# Reading a nanobody interface, swap by swap

The target is an archaeal serine/threonine protein kinase, possibly just one domain of it.

Target sequence: MEFFSKGKHGKVYIDGNMAVKETLPRRVKNETFWIKELNRHGIGPKLVEVNKNNFKYEFIKGEFILQYLIKNREWKIIEDVLRQCRQMDKLKMNKLEMHNPYKHIIVTEKKKPILIDFERAYRTENPKNVTQFSQYLASKNFAQTLNMKISRKELISLTKKYKENKTDKNFNEIAKFFRKSFG

Starting nanobody, numbered sequentially along its chain: QVQLQESGGGLVQAGGSLRLSCAASGNTFSIGNMGWYRQAPGKEREFVAGILRDGDSGYADSVKGRFTISRDNAKNTVYLQMNSLKPEDTAVYYCAVRLKDGYYSYNGYAYWGQGTQVTVSS

Co-folded model of the target and the binder:
């Protein structure tokens, strides 16, 4: 076992191929509720064990999304994260960090982007995961680094339409916009 | 390459205190997290305490409230203050370091010390 990192509300240890997060019992219940729901849709690290004051999940090896994409310019990585954000919107939940998720998306050797750290996830009737991740994709740091050409006017229009009516059609228009911008 | 040298072990009566030190030398720029482990005769090596580069610490349940880990990054040294010692704390104590990695990258501890004996008599 190793003390690996600290989040805002808990400590993370590595134990073999597993991560162990130690926190307050009420935070264990909340975070593992969301991880269980997300795992049913193939999102997040696999939850393995839940105890009163800790839980265990798959430790994700890989690279942060931007560093991965600098080396391996692959649209399917961005598309996968967008679809995960769409699924989180359908579950009427928000992952607060999606506006700046650089340290919350690990791309594995199998080319799978895994979203991590759901300690600030919460239920909402107005989820923002797709639109917040869209803002990140259009940010100077991300878009300029990957040489993406972003029409700001078009993106604002598409995200406003999606905010007003969160349909698969309106989501797919956002995804097509970014595919075109990515090249 | 990093070399680790533990010191400060010895014999102490139950209820007493010891302070362990572990000095790192060599390519110390690459050092990330540091930790203390212990191994009693006939038992597996177990985690005692760990400390992040920013000074955040974590402890095994068996030592919480009695042991304090600290580090001095300028001296590349990690310390373990052991108070209220019990006979069950008798073990060889090892320090270990993890090299700097990207977030959520897993490589384990890269280097281990040779250990220092702690003996707590009743």

Every structure and outcome here comes from computation, not measurement.

## 1. Positions 33, 57, 103 and 104

What happens when the starting nanobody takes N33→Q in CDR1, S57→M in CDR2, and Y103→E and Y104→S in CDR3?

Prediction: The mutant is a poorer predicted binder, with no reliable pose. In the parent, N33 and S57 hydrogen-bond to the target's F4 and K11, Y103 grazes its G62 and F64, and Y104 packs against its F64, I106 and I116. Serine could cover little of that nonpolar patch, but the four effects cannot be separated.

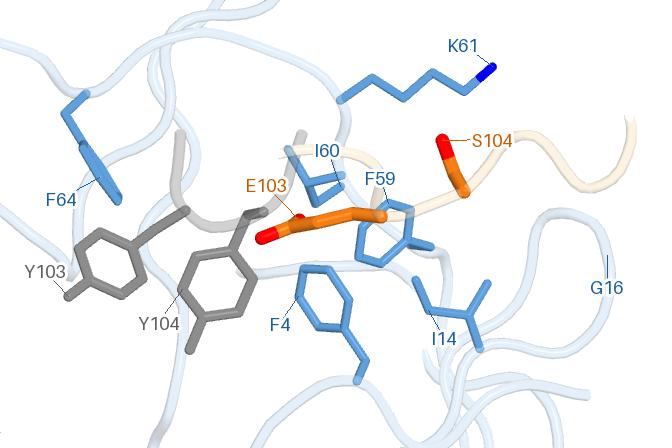
Y104→S and Y103→E overlaid on the parent's pose, with old side chains gray, new ones orange, and target residues including F59, I60 and F64 blue. Here and below, any dashes link polar atoms that lie close in one sampled model; some don't hold up in repeat predictions, and the text doesn't count them.

## 2. Position 98

How does R98→P, in CDR3, compare with the parent?

Prediction: It is a poorer predicted binder, and its placement is uncertain. R98 lies against the target's E2 and forms a salt bridge with it. Proline has no charge and restricts the backbone, and either could matter.

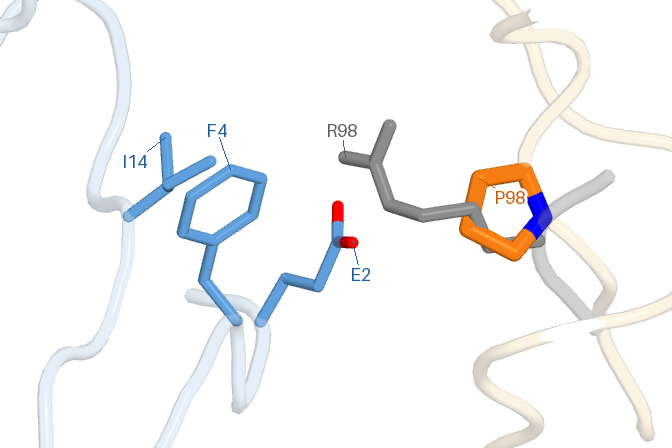
R98→P beside the target's E2, F4 and I14.

## 3. Positions 33, 52, 56 and 106

Suppose we combine N33→S in CDR1, L52→D and D56→R in CDR2, and Y106→R in CDR3. What follows?

Prediction: We get a poorer predicted binder that cannot be confidently placed. The parent's N33 bonds to the backbone of target F4, and its D56 rests on target K6. L52 covers the target's F3 and S5, and Y106 its I14 and F59. Putting charges on these largely nonpolar surfaces may be costly, as may facing a lysine with arginine.

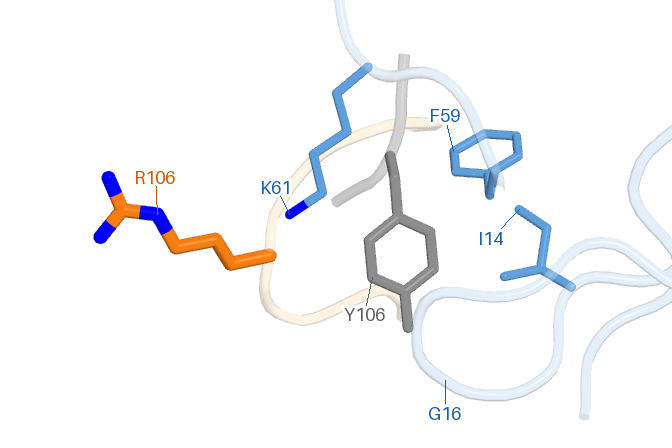
Y106→R overlaid on the parent's pose, near the target's I14, F59 and K61.

## 4. Position 98

What does R98→Y do in CDR3?

Prediction: This mutant is a poorer predicted binder, with no dependable pose. Tyrosine keeps bulk and spares the backbone proline's constraint, but cannot form a salt bridge with the target's E2. That suggests the charge is useful in this parent.

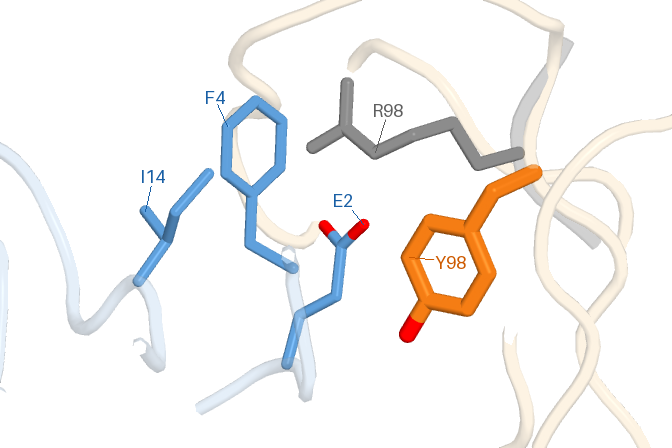
R98→Y overlaid on the parent's pose, with the target's E2, F4 and I14.

## 5. Positions 30, 33, 102 and 105

Where do S30→I and N33→R in CDR1, with G102→Q and S105→L in CDR3, take us?

Prediction: They give a poorer predicted binder whose pose is unresolved. The parent's S30 has no steady contact, G102 just reaches target F64, and S105 skims target F4, F59 and G62. Only N33 makes a hydrogen bond, to the backbone of target F4. Every swap adds bulk, so crowding is possible, though none is tested alone.

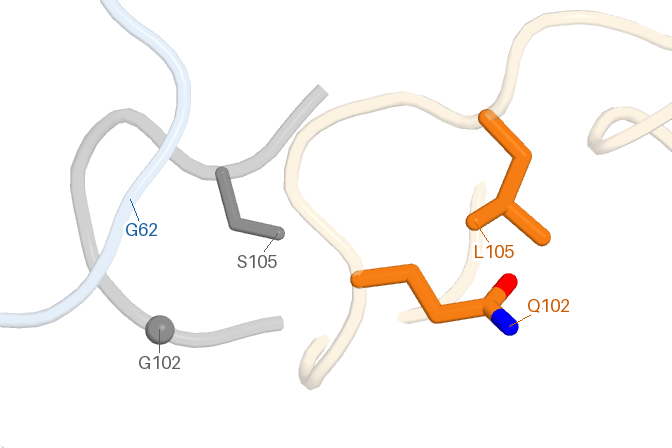
S105→L and G102→Q overlaid on the parent's pose, with the target's G62.

## 6. Position 52

What is the effect of L52→F in CDR2?

Prediction: A poorer predicted binder results, and no convincing complex emerges. L52 sits against the target's strand residues F3 and S5. Phenylalanine is also hydrophobic, but larger and flatter, so this spot probably selects for shape too.

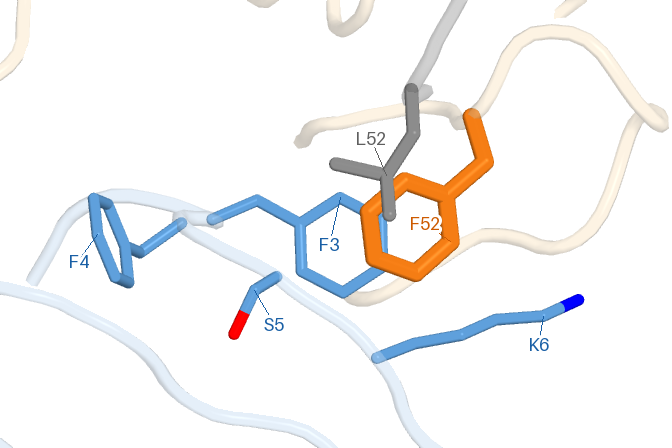
L52→F beside the target's F3, F4, S5 and K6.

## 7. Position 104

How does the nanobody fare with Y104→R in CDR3?

Prediction: It is a better predicted binder and becomes the parent. Tyrosine packed against the target's F64, I106 and I116. Arginine keeps the I106 contact, adds F59 and hydrogen-bonds to the backbone of I60, while its own backbone bonds with target G62. Its long stem and polar tip seem to suit a site mixing nonpolar side chains with available backbone. The nanobody's framework D61 also no longer sits near the like-charged target E22.

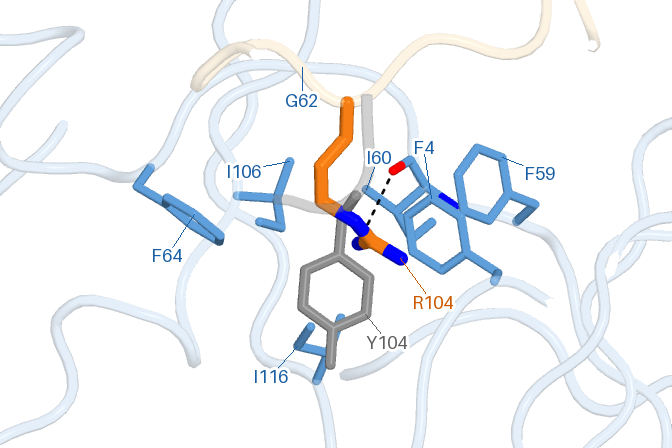
Y104→R among target residues including F59, I60, G62, F64 and I106.

## 8. Positions 56, 98, 103 and 105

What comes of D56→S in CDR2 together with R98→H, Y103→I and S105→I in CDR3?

Prediction: The mutant is a better predicted binder, and all four swaps carry forward. Positions 103 and 105 previously only brushed the target. Now I103 packs against its E63 and Q67 and bonds backbone to backbone with F64. I105 meets the target's F4, K61, F64 and I106, and takes over the G62 backbone bond from R104. Isoleucine favors extended backbone, which may help CDR3 pair with this target strand.

S56 adds target F3 to the existing K6 contact, and Y106 gains target F4 and a hydrogen bond to E2. H98 gives up the salt bridge to E2, so the gain belongs to the set and need not reflect every member.

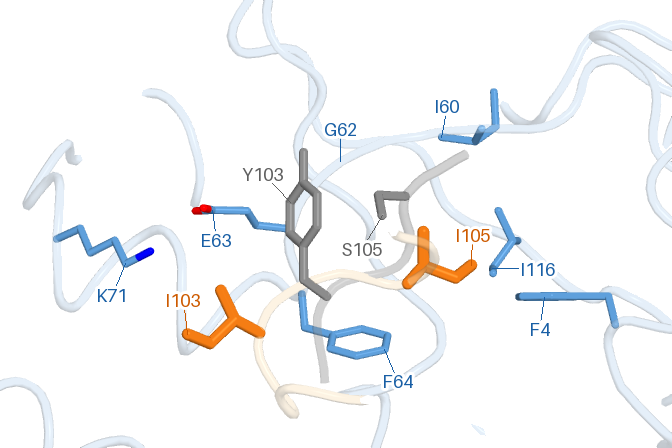
Y103→I and S105→I, with the old binder overlaid on the new pose, near the target's F4, G62, E63 and F64.

## 9. Position 103

What if I103→Y restores the original residue at this CDR3 position?

Prediction: The mutant is a far poorer predicted binder. Tyrosine holds no steady contact, so the packing against target E63 and Q67 and the backbone bond with F64 disappear. R104 loses a salt bridge it had with target E63, and I105 leaves target F4, although each picks up another contact. This single swap shows that isoleucine matters in this parent, perhaps by seating its neighbors as well as itself.

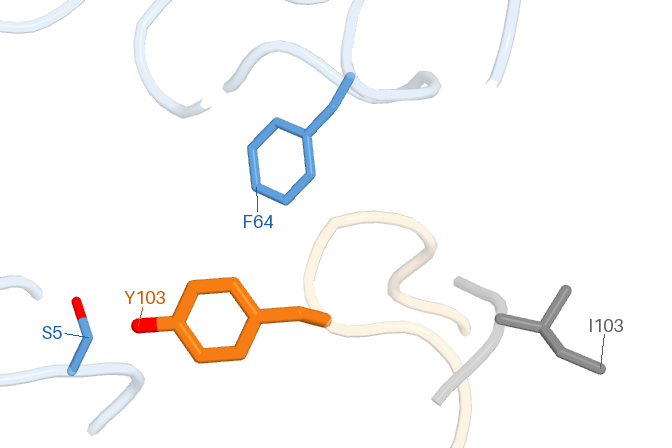
I103→Y, with the old binder overlaid on the new pose, and the target's S5 and F64.

## 10. Positions 33, 51, 52 and 109

Take N33→Q in CDR1, I51→S and L52→Y in CDR2, and Y109→Q in CDR3. What should we expect?

Prediction: This is a much poorer predicted binder, lacking a trustworthy pose. In the parent, N33 bonds to target F4, I51 grazes F3, L52 covers F3, S5 and K6, and Y109 rests on E2. A ring at 52 recalls mutant 6, but the other swaps could contribute.

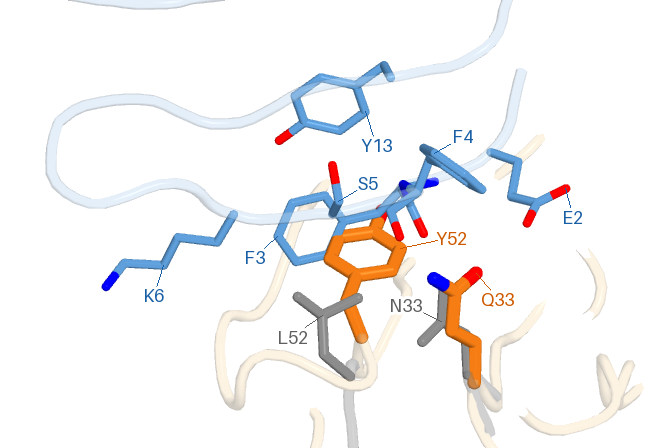
L52→Y and N33→Q overlaid on the parent's pose, near the target's F3, F4, S5 and K6.

## 11. Positions 57, 98, 102 and 109

How do S57→T in CDR2 and H98→R, G102→W and Y109→R in CDR3 work together?

Prediction: They make a better predicted binder, which is the new parent. Where histidine hardly reached target E2, R98 restores packing and the salt bridge. T57 and W102 keep their predecessors' backbone hydrogen bonds, to the target's K11 and Y102 respectively, so the contacts show no role for the tryptophan ring. R109 loses tyrosine's contact with target E2.

Elsewhere, Y106 gains target K61, while framework Y37 loses its bond to target M1 and F47 leaves E2. The salt bridge is a plausible source of the gain, but is not isolated here.

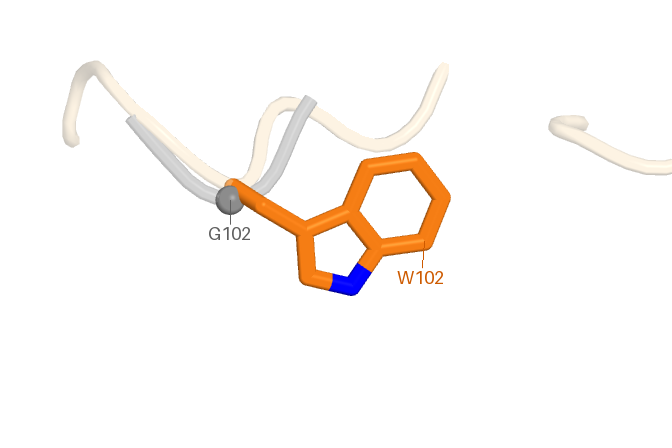
G102→W, with no target residue close enough to be drawn.

## 12. Positions 52, 101, 103 and 106

What happens with L52→N in CDR2 plus D101→Y, I103→L and Y106→R in CDR3?

Prediction: A far poorer predicted binder emerges, with no settled placement. D101 only skims target F64, but the other three are well engaged. L52 covers the target's F3, S5 and K6, and I103 lies along its E63, F64 and Q67. Y106 spans its E2, F4, I14, F59 and K61. Disturbing so much packing at once probably outweighs any attraction between the new arginine and E2.

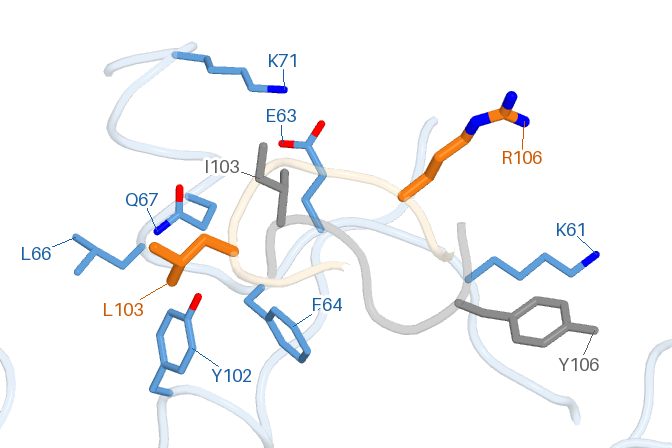
Y106→R and I103→L overlaid on the parent's pose, near the target's K61, E63, F64 and Q67.

## 13. Positions 58, 101, 105 and 106

What about G58→V in CDR2 with D101→S, I105→L and Y106→P in CDR3?

Prediction: The mutant is a much poorer predicted binder, and its pose is in doubt. G58 and D101 touch the target only lightly, whereas I105 and Y106 both pack against its F4 and K61. Leucine moves the side-chain branch at 105, and proline removes the ring and hydroxyl that 106 presents to target E2. Either could hurt, as could bulk at 58.

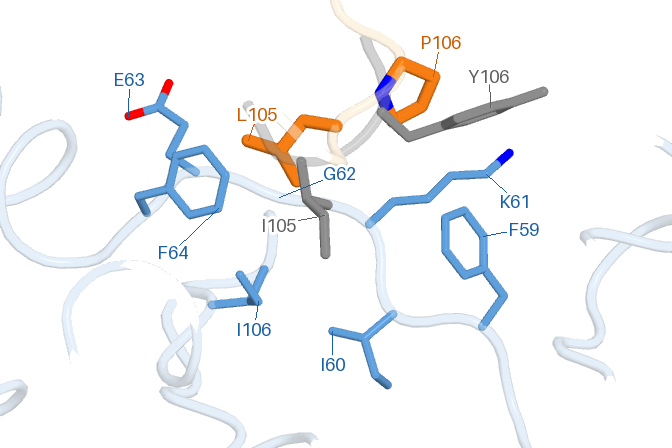
I105→L and Y106→P overlaid on the parent's pose, near the target's F59, K61, G62 and F64.

## 14. Position 58

What does G58→L, in CDR2, do alone?

Prediction: It yields a far poorer predicted binder with no credible pose. G58 makes only glancing contact with the target's F3, K11 and Y13. Light contact need not mean spare room: glycine may be what lets these surfaces approach, or it may permit a backbone shape that leucine resists.

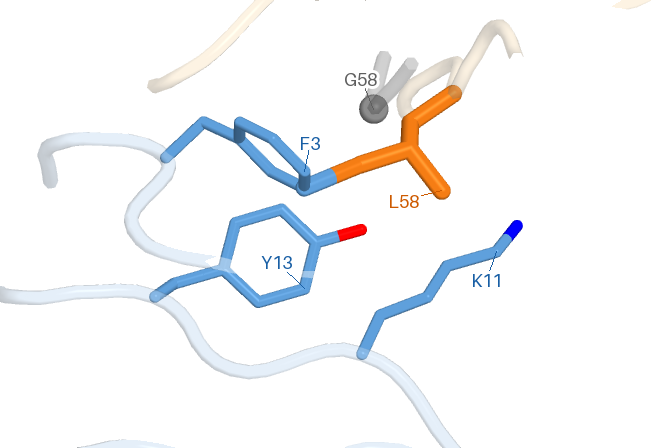
G58→L beside the target's F3, K11 and Y13.

## 15. Positions 51, 52, 56 and 103

How does a mutant with I51→D, L52→A and S56→E in CDR2 and I103→R in CDR3 compare?

Prediction: It is a much poorer predicted binder, and cannot be placed with confidence. All three CDR2 residues touch target F3 in the parent, and two acids and a small alanine seem ill suited to that ring. Arginine might pair with target E63, but it replaces the isoleucine already packed there. The causes remain entangled.

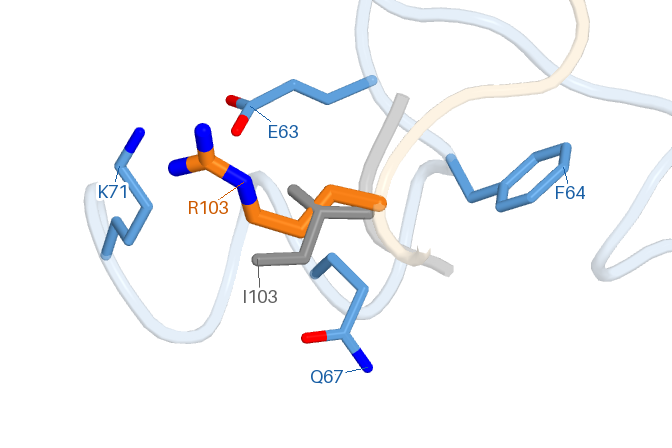
I103→R with the target's E63, F64, Q67 and K71.

## 16. Positions 50, 51, 56 and 98

What follows from G50→M, I51→L and S56→Y in CDR2, along with R98→N in CDR3?

Prediction: We get a far poorer predicted binder, without a well-defined pose. G50 and I51 graze target F3, and S56 packs against F3 and K6, so methionine and tyrosine may crowd this face. Asparagine also cannot keep R98's salt bridge with target E2.

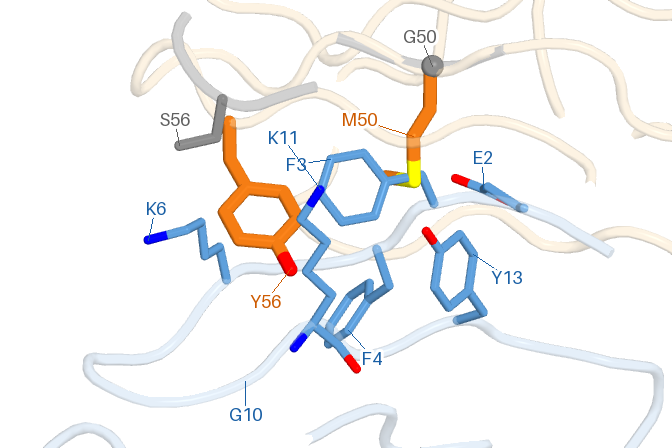
S56→Y and G50→M overlaid on the parent's pose, near the target's F3, K6, K11 and Y13.

## 17. Position 105

What is the effect of I105→T in CDR3?

Prediction: The mutant is a far poorer predicted binder. Threonine keeps the backbone bond with target G62 and the packing against F64 and I106, and adds hydrogen bonds to the backbone of I60 and G62. However, it loses the target's F4 and K61. Isoleucine's longer nonpolar reach appears to be worth more than the extra bonds.

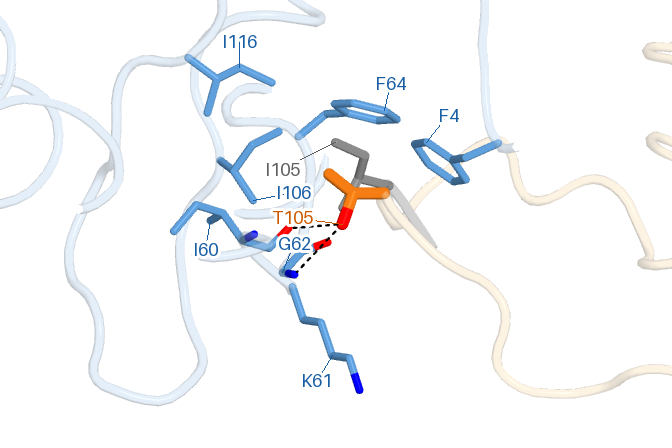
I105→T among target residues including F4, I60, K61, G62 and F64.

## 18. Position 98

How does R98→Y, in CDR3, fare in the present parent?

Prediction: It is a poorer predicted binder. Tyrosine still packs against target E2 but forms no salt bridge. Y106 loses target K61, while framework Y37 regains its bond to the backbone of target M1. As in mutant 4, charge seems to add something that packing alone does not.

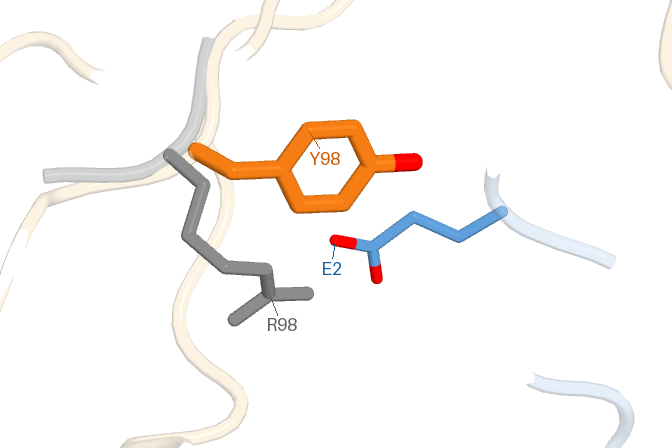
R98→Y beside the target's E2.

## What this target wants

Mutant 11 is the best design overall, a far better predicted binder than the start, with a confidently modelled interface. It carries D56→S, S57→T, G102→W, Y103→I, Y104→R, S105→I and Y109→R.

Final sequence: QVQLQESGGGLVQAGGSLRLSCAASGNTFSIGNMGWYRQAPGKEREFVAGILRDGSTGYADSVKGRFTISRDNAKNTVYLQMNSLKPEDTAVYYCAVRLKDWIRIYNGRAYWGQGTQVTVSS

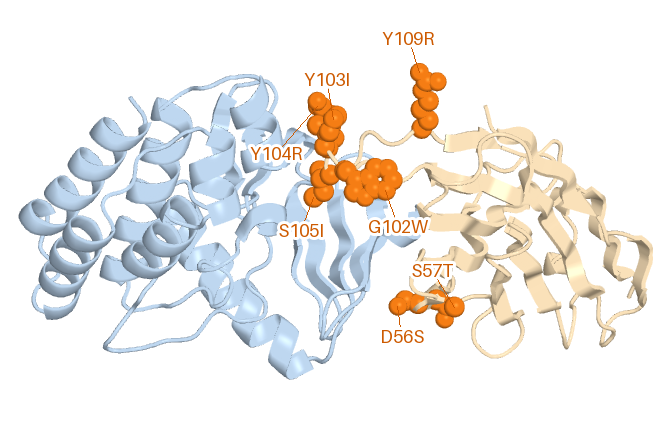
The final complex, with the target pale blue, the binder pale orange, and side chains that differ from the start as orange spheres.

The predictions favor a CDR3 that pairs its backbone with the target's strand at G62 and F64. Isoleucines at binder positions 103 and 105 supply branched, nonpolar packing there, with R104 between them reaching target E63. Target E2 is best served by a salt bridge from R98 and a hydrogen bond from Y106, whose ring also covers target F4, I14 and F59.

Around target F3, the predictions favor a close fit from the binder's L52, small S56 and G58, and framework F47. N33 and T57 add hydrogen bonds to target F4 and K11, although neither position is tested alone, and the value of W102 and R109 remains unclear.

The swaps to avoid, on single-change evidence, are phenylalanine at 52, leucine at 58, proline or tyrosine at 98, tyrosine at 103 and threonine at 105.